The target is a DUF1330 domain-containing protein from Acinetobacter, or possibly one domain of it. The binding site runs along a helix, through the loop that follows, and onto neighbouring strands. The binder is an antibody Fv.

Target sequence: MSAYIILIRKELKNKDEMKTYTTLARQASQGFNAEPIVFYGQSIALENIESDGVAIIKFSSMQEAQDWYRSDAYQQAKKHRDLAGEYIVILTEGLS

Starting design: VH: QVQLVQSGAEVKKPGASVKVSCKAFGYTFTSSGIHWVRQAPGQGLEWVGWINPNDGGARYAQKFQGRVTMTRDTSISTAYMELSRLRSDDTAVYYCARDLFSENELGYSWGQGTMVTVSS VL: DIQMTQSPSSVSASVGDRVTIACQASQYIYYVLNWYQQRPGKAPQLLIYADDRLQSGVPSRFSGSGSGTDFTLTINSLQPEDFATYYCQQDLINLWTFGGGTKLEIK

Predicted starting complex, target first:
Amino acid sequence: MSAYIILIRKELKNKDEMKTYTTLARQASQGFNAEPIVFYGQSIALENIESDGVAIIKFSSMQEAQDWYRSDAYQQAKKHRDLAGEYIVILTEGLS
Amino acid sequence: QVQLVQSGAEVKKPGASVKVSCKAFGYTFTSSGIHWVRQAPGQGLEWVGWINPNDGGARYAQKFQGRVTMTRDTSISTAYMELSRLRSDDTAVYYCARDLFSENELGYSWGQGTMVTVSS
Amino acid sequence: DIQMTQSPSSVSASVGDRVTIACQASQYIYYVLNWYQQRPGKAPQLLIYADDRLQSGVPSRFSGSGSGTDFTLTINSLQPEDFATYYCQQDLINLWTFGGGTKLEIK
Repeated sequence: MSAYIILIRKELKNKDEMKTYTTLARQASQGFNAEPIVFYGQSIALENIESDGVAIIKFSSMQEAQDWYRSDAYQQAKKHRDLAGEYIVILTEGLS
Repeated sequence: QVQLVQSGAEVKKPGASVKVSCKAFGYTFTSSGIHWVRQAPGQGLEWVGWINPNDGGARYAQKFQGRVTMTRDTSISTAYMELSRLRSDDTAVYYCARDLFSENELGYSWGQGTMVTVSS
Repeated sequence: DIQMTQSPSSVSASVGDRVTIACQASQYIYYVLNWYQQRPGKAPQLLIYADDRLQSGVPSRFSGSGSGTDFTLTINSLQPEDFATYYCQQDLINLWTFGGGTKLEIK
């Protein structure tokens, strides 16, 4: 079963930290079957949320996505994401 | 230090298959993904796909879906790209490239390229 | 899919000139724009990453600028070794897209 990490950015606060996060998160994807299927393209907040960007990353399983999220490399990158902006992050199982 | 060494040039007829190898040196082979990129004579760079050496998971450019297969043999630190049903417009230099980029580990490592010529 | 459009496809210039090369993405891209130099018969070499960050060992006469959909590589005070082909690239996780290239020729 495929799994999806959904990152909803509520507010970008620091562009330099976001650049650092983006670089480190890409490095943290090494060894994982991560597939960006949405990456900050045009998005419209239709109800009950303010958002300036959305990323959706597909993984081969819930376990792989959790291993990636909990990896030392990703957690180091996340320190920069926390400085860069305010996010909602959800891991969910897909249909196939 | 880090080095990717590719197999030698190939000459093929239309309809055949070719399998290019890319042997990695100087790093833990499974720590980085491998991309494949081609360049037809006088043309630009074209991404073919990517392989995860850990489990052999791969992603291919839509143009090559159904004709390309990427594999690896971790026991000899080697990635492979096989392209089938060759056409004359598949004539190109095929590169492998290591997918590791950081401010502390400078740049990607690219193989030397493998010329594949498809002629009738 | 995202398309990367480079312009011009070629440019003639003299040593000492300032040259700019443009790259346009078909949709907004986010801090993943790289620039490469390729000399004849050689594999490409990274110059600029994350839109505007200079790769270590690359001379400071190279710079990247722009964001979103419009990006520029600038070479100040062109040197003989800079005559090559330049590519922009979207560098997403496990997915690459290249521009068509810009050939820089000696006038």

Binder residues carry H: for the heavy chain or L: for the light chain, and target residues have no prefix. Numbering is sequential along each chain. All structures and effects here come from computation, not from experiment.

The helix presents Lys19 and Arg26, the loop runs from Gln30 to Ala34, and Glu35, Pro36, Phe39, Tyr40 and Arg9 lie beyond. At the start, the heavy chain meets mainly the loop, while the light chain spans helix and strands.

## H:55, H:59 and H:102

What do H:aspartate 55 to methionine, H:arginine 59 to tyrosine and H:serine 102 to glutamine do to the strength of the complex? They are predicted to weaken it, so we keep the starting design.

H:Tyr59 still lies against Glu35 but cannot form arginine's salt bridge. H:Met55 trades a hydrogen bond to Asn33 for packing, and H:Gln102 finds no lasting partner. The lost polar pairings are plausible causes, though we cannot separate them.

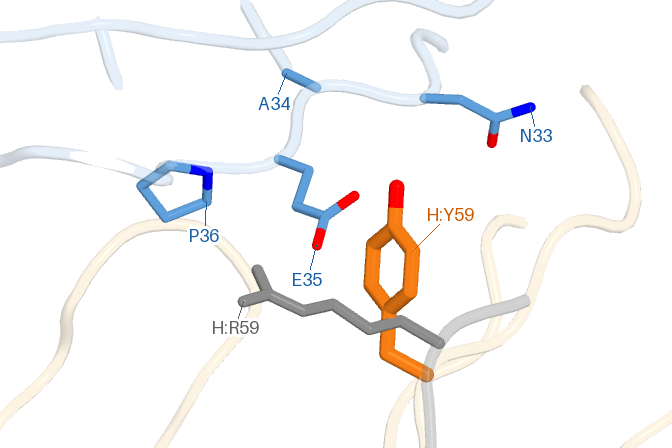
H:arginine 59 to tyrosine near Glu35, with the old side chain gray, the new one orange and target residues blue. These views use one predicted model apiece and draw its polar contacts as dashes; the text follows the consensus of the predictions, so the two can differ.

## H:52

In what direction, if any, would H:asparagine 52 to arginine move binding? Downward, in the prediction.

In CDR-H2, the asparagine hydrogen-bonds to Asn33 and the Gly31 backbone. Arginine keeps Asn33 but shifts from Gly31 to Phe32, while H:Asp55 loses its bond to Asn33 and L:Asn94 its bond to Ala34. The long side chain may unsettle its neighbours.

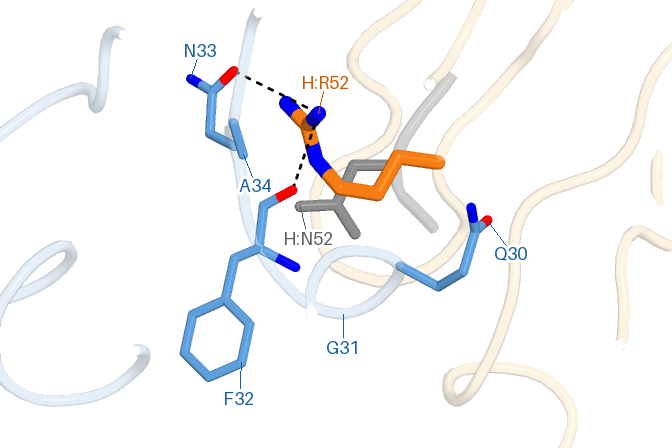
H:asparagine 52 to arginine beside Gly31, Phe32 and Asn33.

## H:31, L:30 and L:53

May I ask whether H:serine 31 to arginine, L:tyrosine 30 to lysine and L:arginine 53 to phenylalanine are good or bad news? Very bad news for predicted binding.

L:Tyr30 in CDR-L1 hydrogen-bonds to Arg9 and rests against it and Tyr40. Lysine gives this up and puts a positive charge near Arg9, which probably repels it. L:Phe53 also forfeits a hydrogen bond to Thr20, while H:Arg31 only grazes the loop.

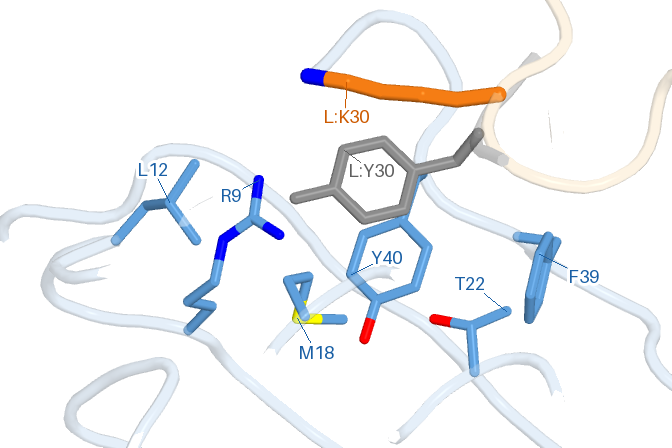
L:tyrosine 30 to lysine beside Arg9 and Tyr40.

## H:99

Is there any binding benefit from H:aspartate 99 to leucine? Yes, a predicted benefit, and this mutant becomes the best design so far.

This CDR-H3 position gives up a salt bridge with Arg26, but leucine packs against Arg26, Gln27 and Gln30. H:Phe101 also settles against Leu24 and Gln27, and H:Ser32 gains a hydrogen bond to Gln30. Arginine and glutamine have nonpolar stems, and covering them may be worth more than the charge pair, especially as L:Asp91 already pairs with Arg26.

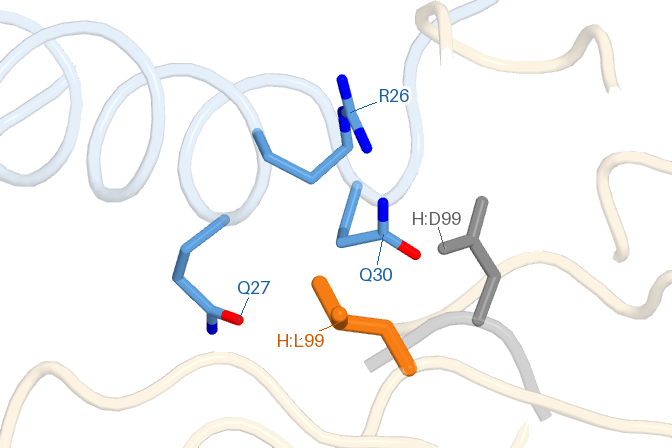
H:aspartate 99 to leucine among Arg26, Gln27 and Gln30.

## H:52, H:99 and L:30

Does binding rise after H:asparagine 52 to serine, H:leucine 99 to aspartate and L:tyrosine 30 to methionine? No, it is predicted to fall.

Aspartate restores its salt bridge, but H:Phe101 loses its packing against Leu24 and Gln27. The short H:Ser52 only brushes Gly31, and L:Met30 keeps Met18 and Tyr40 while losing Arg9. Undoing the leucine probably explains part of the decline.

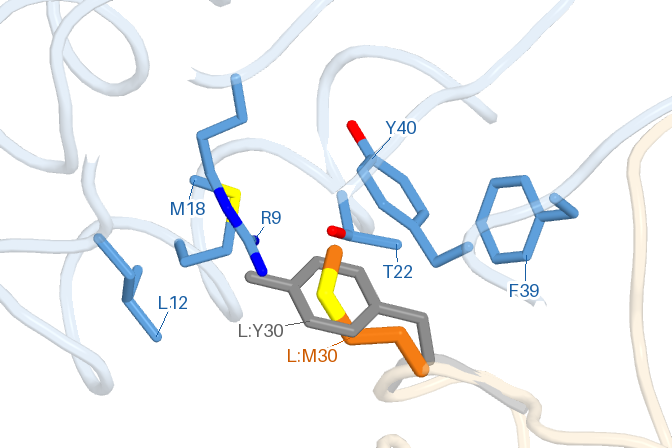
L:tyrosine 30 to methionine near Arg9, Met18 and Tyr40.

## H:52, L:31 and L:94

Can we order H:asparagine 52 to threonine, L:tyrosine 31 to aspartate and L:asparagine 94 to tryptophan and expect to keep binding? No, predicted binding drops sharply.

L:Asp31 gains a salt bridge with Lys19 but lacks the ring that covers Met18 and Thr22. H:Thr52 loses Gly31 and Asn33, and L:Trp94 replaces bonds to the loop backbone with packing against Arg26, Ser29 and Gln30. The whole binder shifts, perhaps to accommodate the tryptophan.

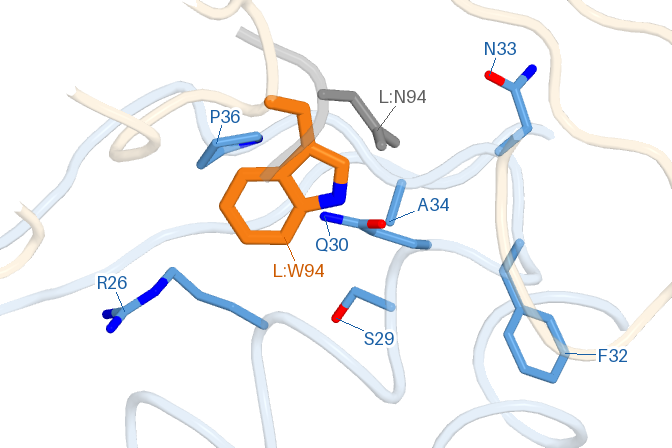
L:asparagine 94 to tryptophan near Arg26, Ser29, Gln30 and Phe32.

## L:91

What does L:aspartate 91 to histidine do to the strength of the complex? It weakens the modelled complex.

Histidine at this CDR-L3 position hydrogen-bonds to Arg26, but the salt bridge and packing disappear, along with some heavy-chain contacts at Leu24, Gln27 and Gln30. With leucine now at H:99, Arg26 appears to need its remaining acidic partner.

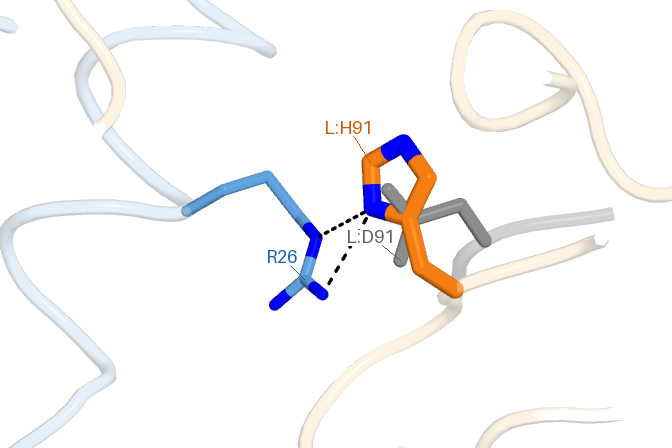
L:aspartate 91 to histidine beside Arg26.

## L:30, L:92 and L:94

Which way, if any, would L:tyrosine 30 to glutamate, L:leucine 92 to isoleucine and L:asparagine 94 to histidine move binding? Upward, by prediction, and all three join H:Leu99 in the best design so far.

L:Glu30 forms a salt bridge with Arg9 and still touches Tyr40. L:Ile92 covers Pro36 and Phe39 just as leucine does. L:His94 keeps the bond to the Phe32 backbone, exchanges that to Ala34 for one to Ser29, and packs against both. The charge pair is an attractive explanation, but no mutation here is tested alone.

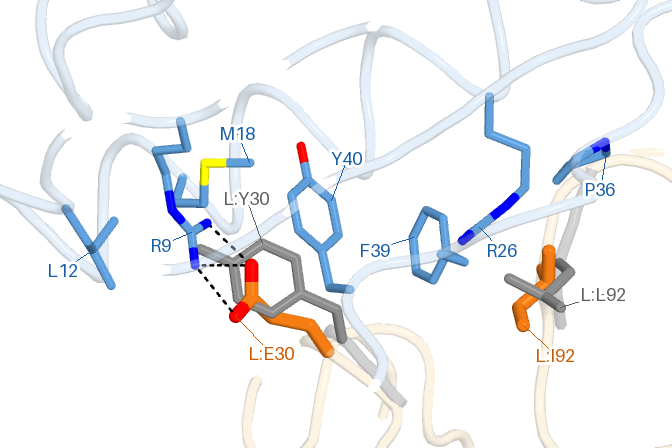
L:tyrosine 30 to glutamate and L:leucine 92 to isoleucine, with Arg9, Pro36, Phe39 and Tyr40.

## L:93

Would you say L:isoleucine 93 to aspartate is good or bad news? Bad news for computed binding.

Isoleucine rests against Ser29 and Pro36. Aspartate keeps Pro36 and hydrogen-bonds to Ser29, but H:Leu99 and H:Leu106 both lose their packing against Arg26. One hydrogen bond may not repay the cost of taking a charged group out of water.

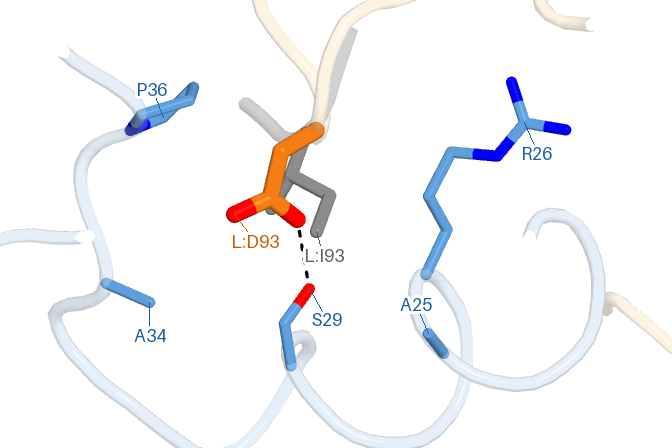
L:isoleucine 93 to aspartate near Arg26, Ser29 and Pro36.

## H:33, H:52 and H:55

Any binding benefit from H:glycine 33 to aspartate, H:asparagine 52 to arginine and H:aspartate 55 to serine? None, as the set is a predicted liability.

H:Asp33 keeps its backbone bond to Gln30 and adds packing, but neither H:Arg52 nor H:Ser55 holds Asn33. Removing the negative charge near Glu64 seems not to compensate, and the result agrees with arginine's earlier showing alone.

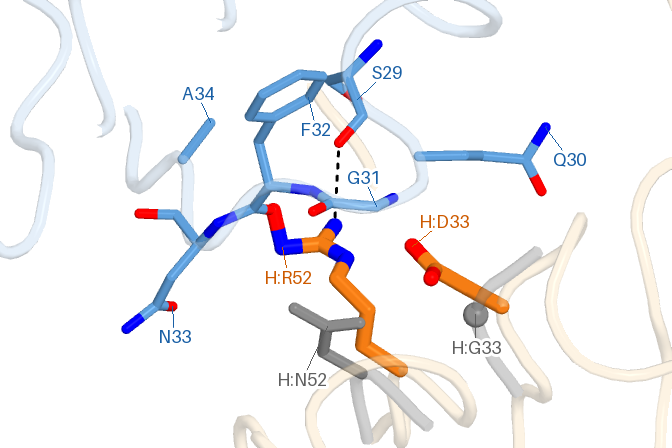
H:asparagine 52 to arginine and H:glycine 33 to aspartate, along Gln30 to Asn33.

## H:108

Does binding rise after H:tyrosine 108 to glutamate? No, it stays about flat in the prediction, and we keep tyrosine.

The ring only skims Arg26, and glutamate makes no consistent contact. Elsewhere in CDR-H3, H:Leu99 loses some packing while H:Phe101 gains some. An acid in the neighbourhood of an arginine does not guarantee a salt bridge.

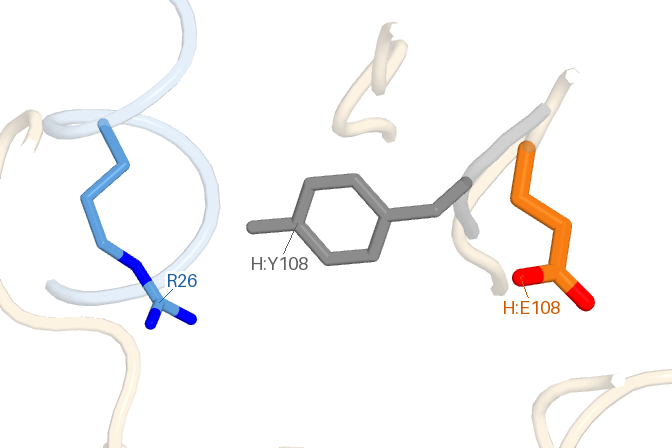
H:tyrosine 108 to glutamate, with Arg26.

## H:106

Can we order H:leucine 106 to phenylalanine and expect to keep binding? Yes, it is predicted to hold about steady, though the mutation is not carried forward.

Both side chains lie against Thr23 and Arg26. This spot seems to have room for a larger nonpolar group without rewarding it.

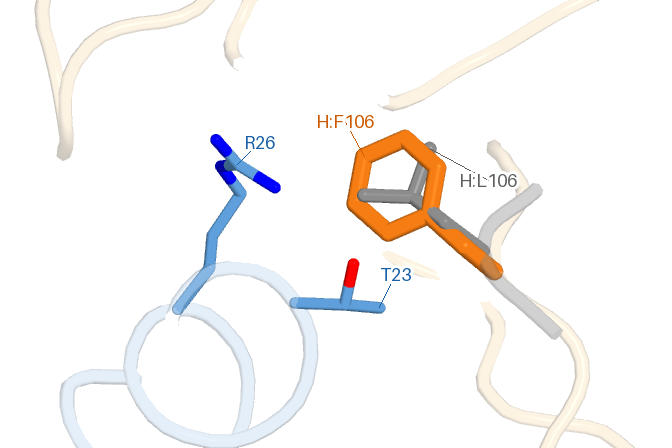
H:leucine 106 to phenylalanine beside Thr23 and Arg26.

## L:32, L:49 and L:93

What do L:valine 32 to tryptophan, L:tyrosine 49 to tryptophan and L:isoleucine 93 to proline do to the complex? They are predicted to weaken it greatly.

L:Trp32 adds Thr22 and Arg26 to its contact with Phe39, and the framework residue L:Trp49 reaches Thr23. L:Pro93 leaves Ser29 and Pro36 for Arg26 and Phe39. Across the interface, H:Asn52 loses its hold on Gly31, so the added bulk or proline's rigid backbone may spoil the wider fit.

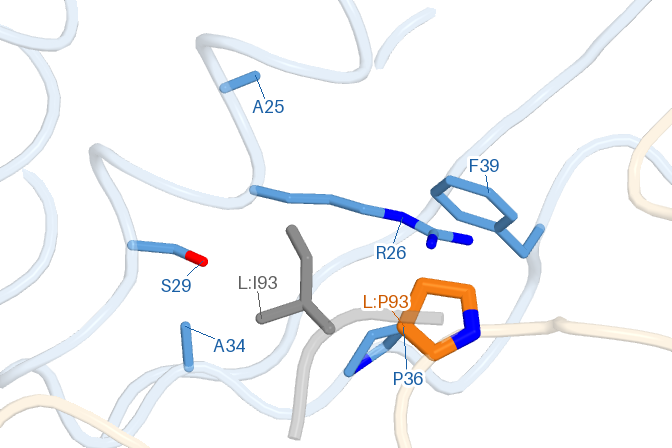
L:isoleucine 93 to proline near Arg26, Ser29, Pro36 and Phe39.

## H:59, L:30 and L:91

In what direction would H:arginine 59 to glycine, L:glutamate 30 to tyrosine and L:aspartate 91 to glutamate move binding? Downward, as modelled.

L:Glu91 preserves the salt bridge with Arg26, though not the backbone hydrogen bond. Glycine has no side chain to offer Glu35, and L:Tyr30 touches Tyr40 without engaging Arg9. Losing those charge pairs is a likely cause.

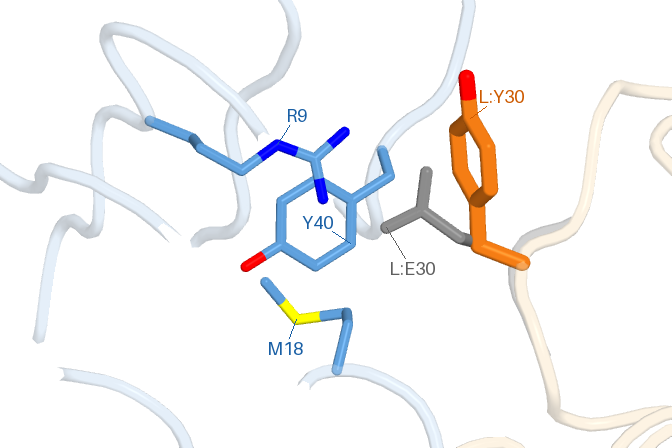
L:glutamate 30 to tyrosine near Arg9, Met18 and Tyr40.

## H:57, L:28 and L:30

May I ask what news H:glycine 57 to asparagine, L:tyrosine 28 to valine and L:glutamate 30 to tyrosine bring? Bad news for predicted binding.

H:Asn57 gains packing against Asn33 as H:Asn52 loses it. The smaller L:Val28 hardly reaches Tyr40, and the Arg9 salt bridge goes again. That recurring loss suggests the glutamate matters, without proving it.

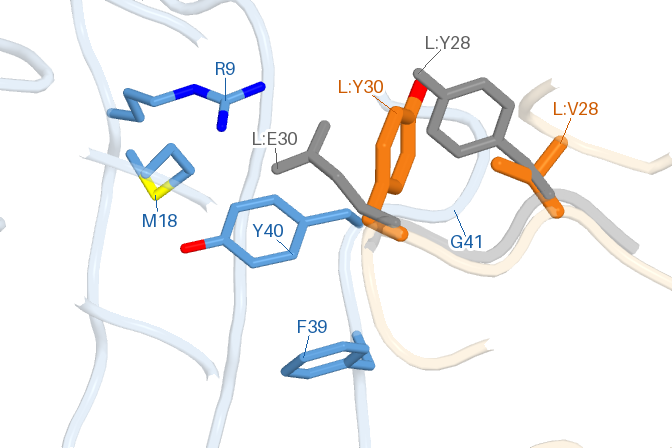
L:glutamate 30 to tyrosine and L:tyrosine 28 to valine, with Arg9, Phe39 and Tyr40.

## H:52, H:55 and L:52

Is there any benefit from H:asparagine 52 to histidine, H:aspartate 55 to threonine and L:aspartate 52 to tyrosine? None, and the predicted loss of binding is large.

Both heavy-chain positions lose their hydrogen bonds to Asn33, and histidine leans toward Phe32 as arginine does. In CDR-L2, L:Tyr52 bonds to Asp16 but surrenders the salt bridge with Lys19. L:Asp51 takes over that bridge, so the contacts do not fully explain the size of the drop.

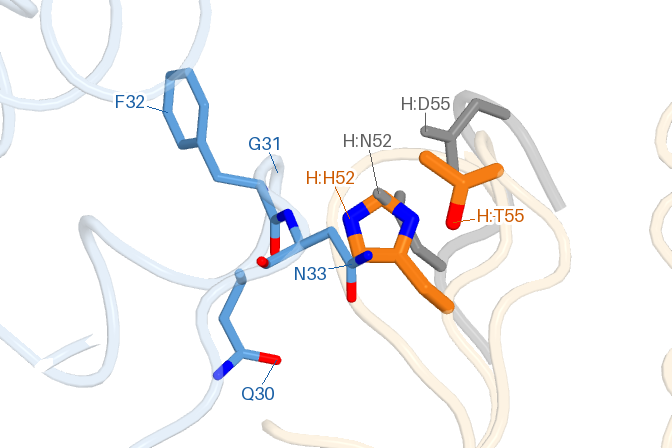
H:asparagine 52 to histidine and H:aspartate 55 to threonine, beside Gly31, Phe32 and Asn33.

## H:52 again

Does binding rise after H:asparagine 52 to leucine? No, it is predicted to stay about level, and asparagine remains.

Leucine cannot make asparagine's side-chain hydrogen bonds, yet it nestles against Gly31, Phe32 and Asn33. The two are similar in shape, so fit may matter more here than polarity, with packing standing in for the bonds.

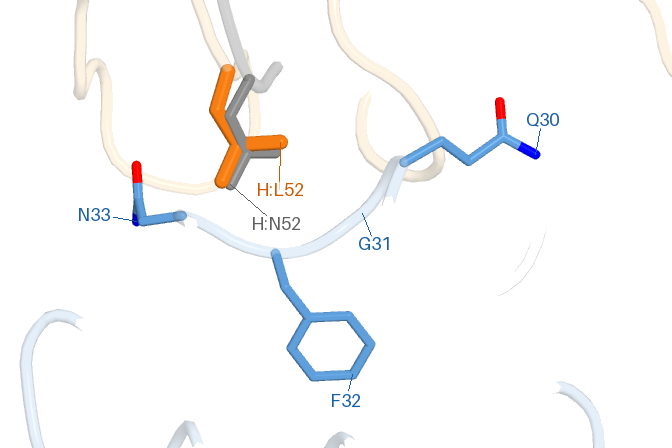
H:asparagine 52 to leucine beside Gly31, Phe32 and Asn33.

## What the target wants

The best design overall carries H:aspartate 99 to leucine, L:tyrosine 30 to glutamate, L:leucine 92 to isoleucine and L:asparagine 94 to histidine. Its predicted binding is far better than the starting design's, and its interface is modelled with confidence.

Final design: VH: QVQLVQSGAEVKKPGASVKVSCKAFGYTFTSSGIHWVRQAPGQGLEWVGWINPNDGGARYAQKFQGRVTMTRDTSISTAYMELSRLRSDDTAVYYCARLLFSENELGYSWGQGTMVTVSS VL: DIQMTQSPSSVSASVGDRVTIACQASQYIEYVLNWYQQRPGKAPQLLIYADDRLQSGVPSRFSGSGSGTDFTLTINSLQPEDFATYYCQQDIIHLWTFGGGTKLEIK

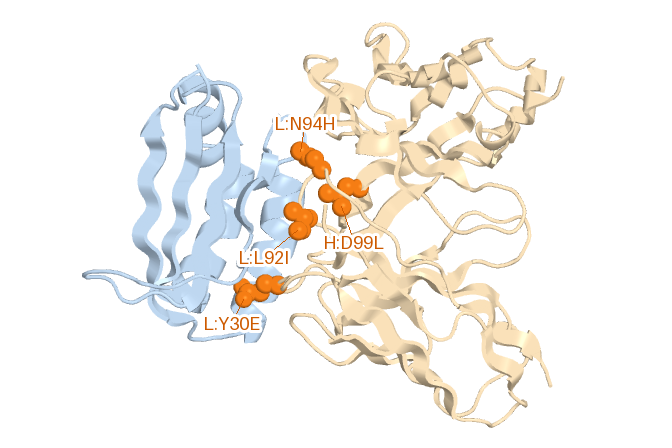
The final complex, with the target pale blue, the binder pale orange and side chains that differ from the start as orange spheres.

Around Arg26, the predictions favor an acidic partner at L:91 and nonpolar side chains at H:99, H:106 and L:93. Leucine at H:99 is the only gain traced to a single mutation. Farther out, they favor opposite charges, with L:Glu30 facing Arg9, L:Asp52 facing Lys19 and H:Arg59 facing Glu35, although that evidence comes from combined mutations.

Along the loop, they favor a medium-sized asparagine or leucine at H:52. The best design also offers hydrogen bonds from H:Asp55 and L:His94, lays L:Tyr31 on the helix, and covers Phe39 with L:Val32 and L:Ile92. The predictions argue against arginine at H:52, aspartate at L:93 and histidine at L:91. Less certainly, they discourage a positive charge facing Arg9, proline at L:93 and tryptophans crowded into the light-chain interface.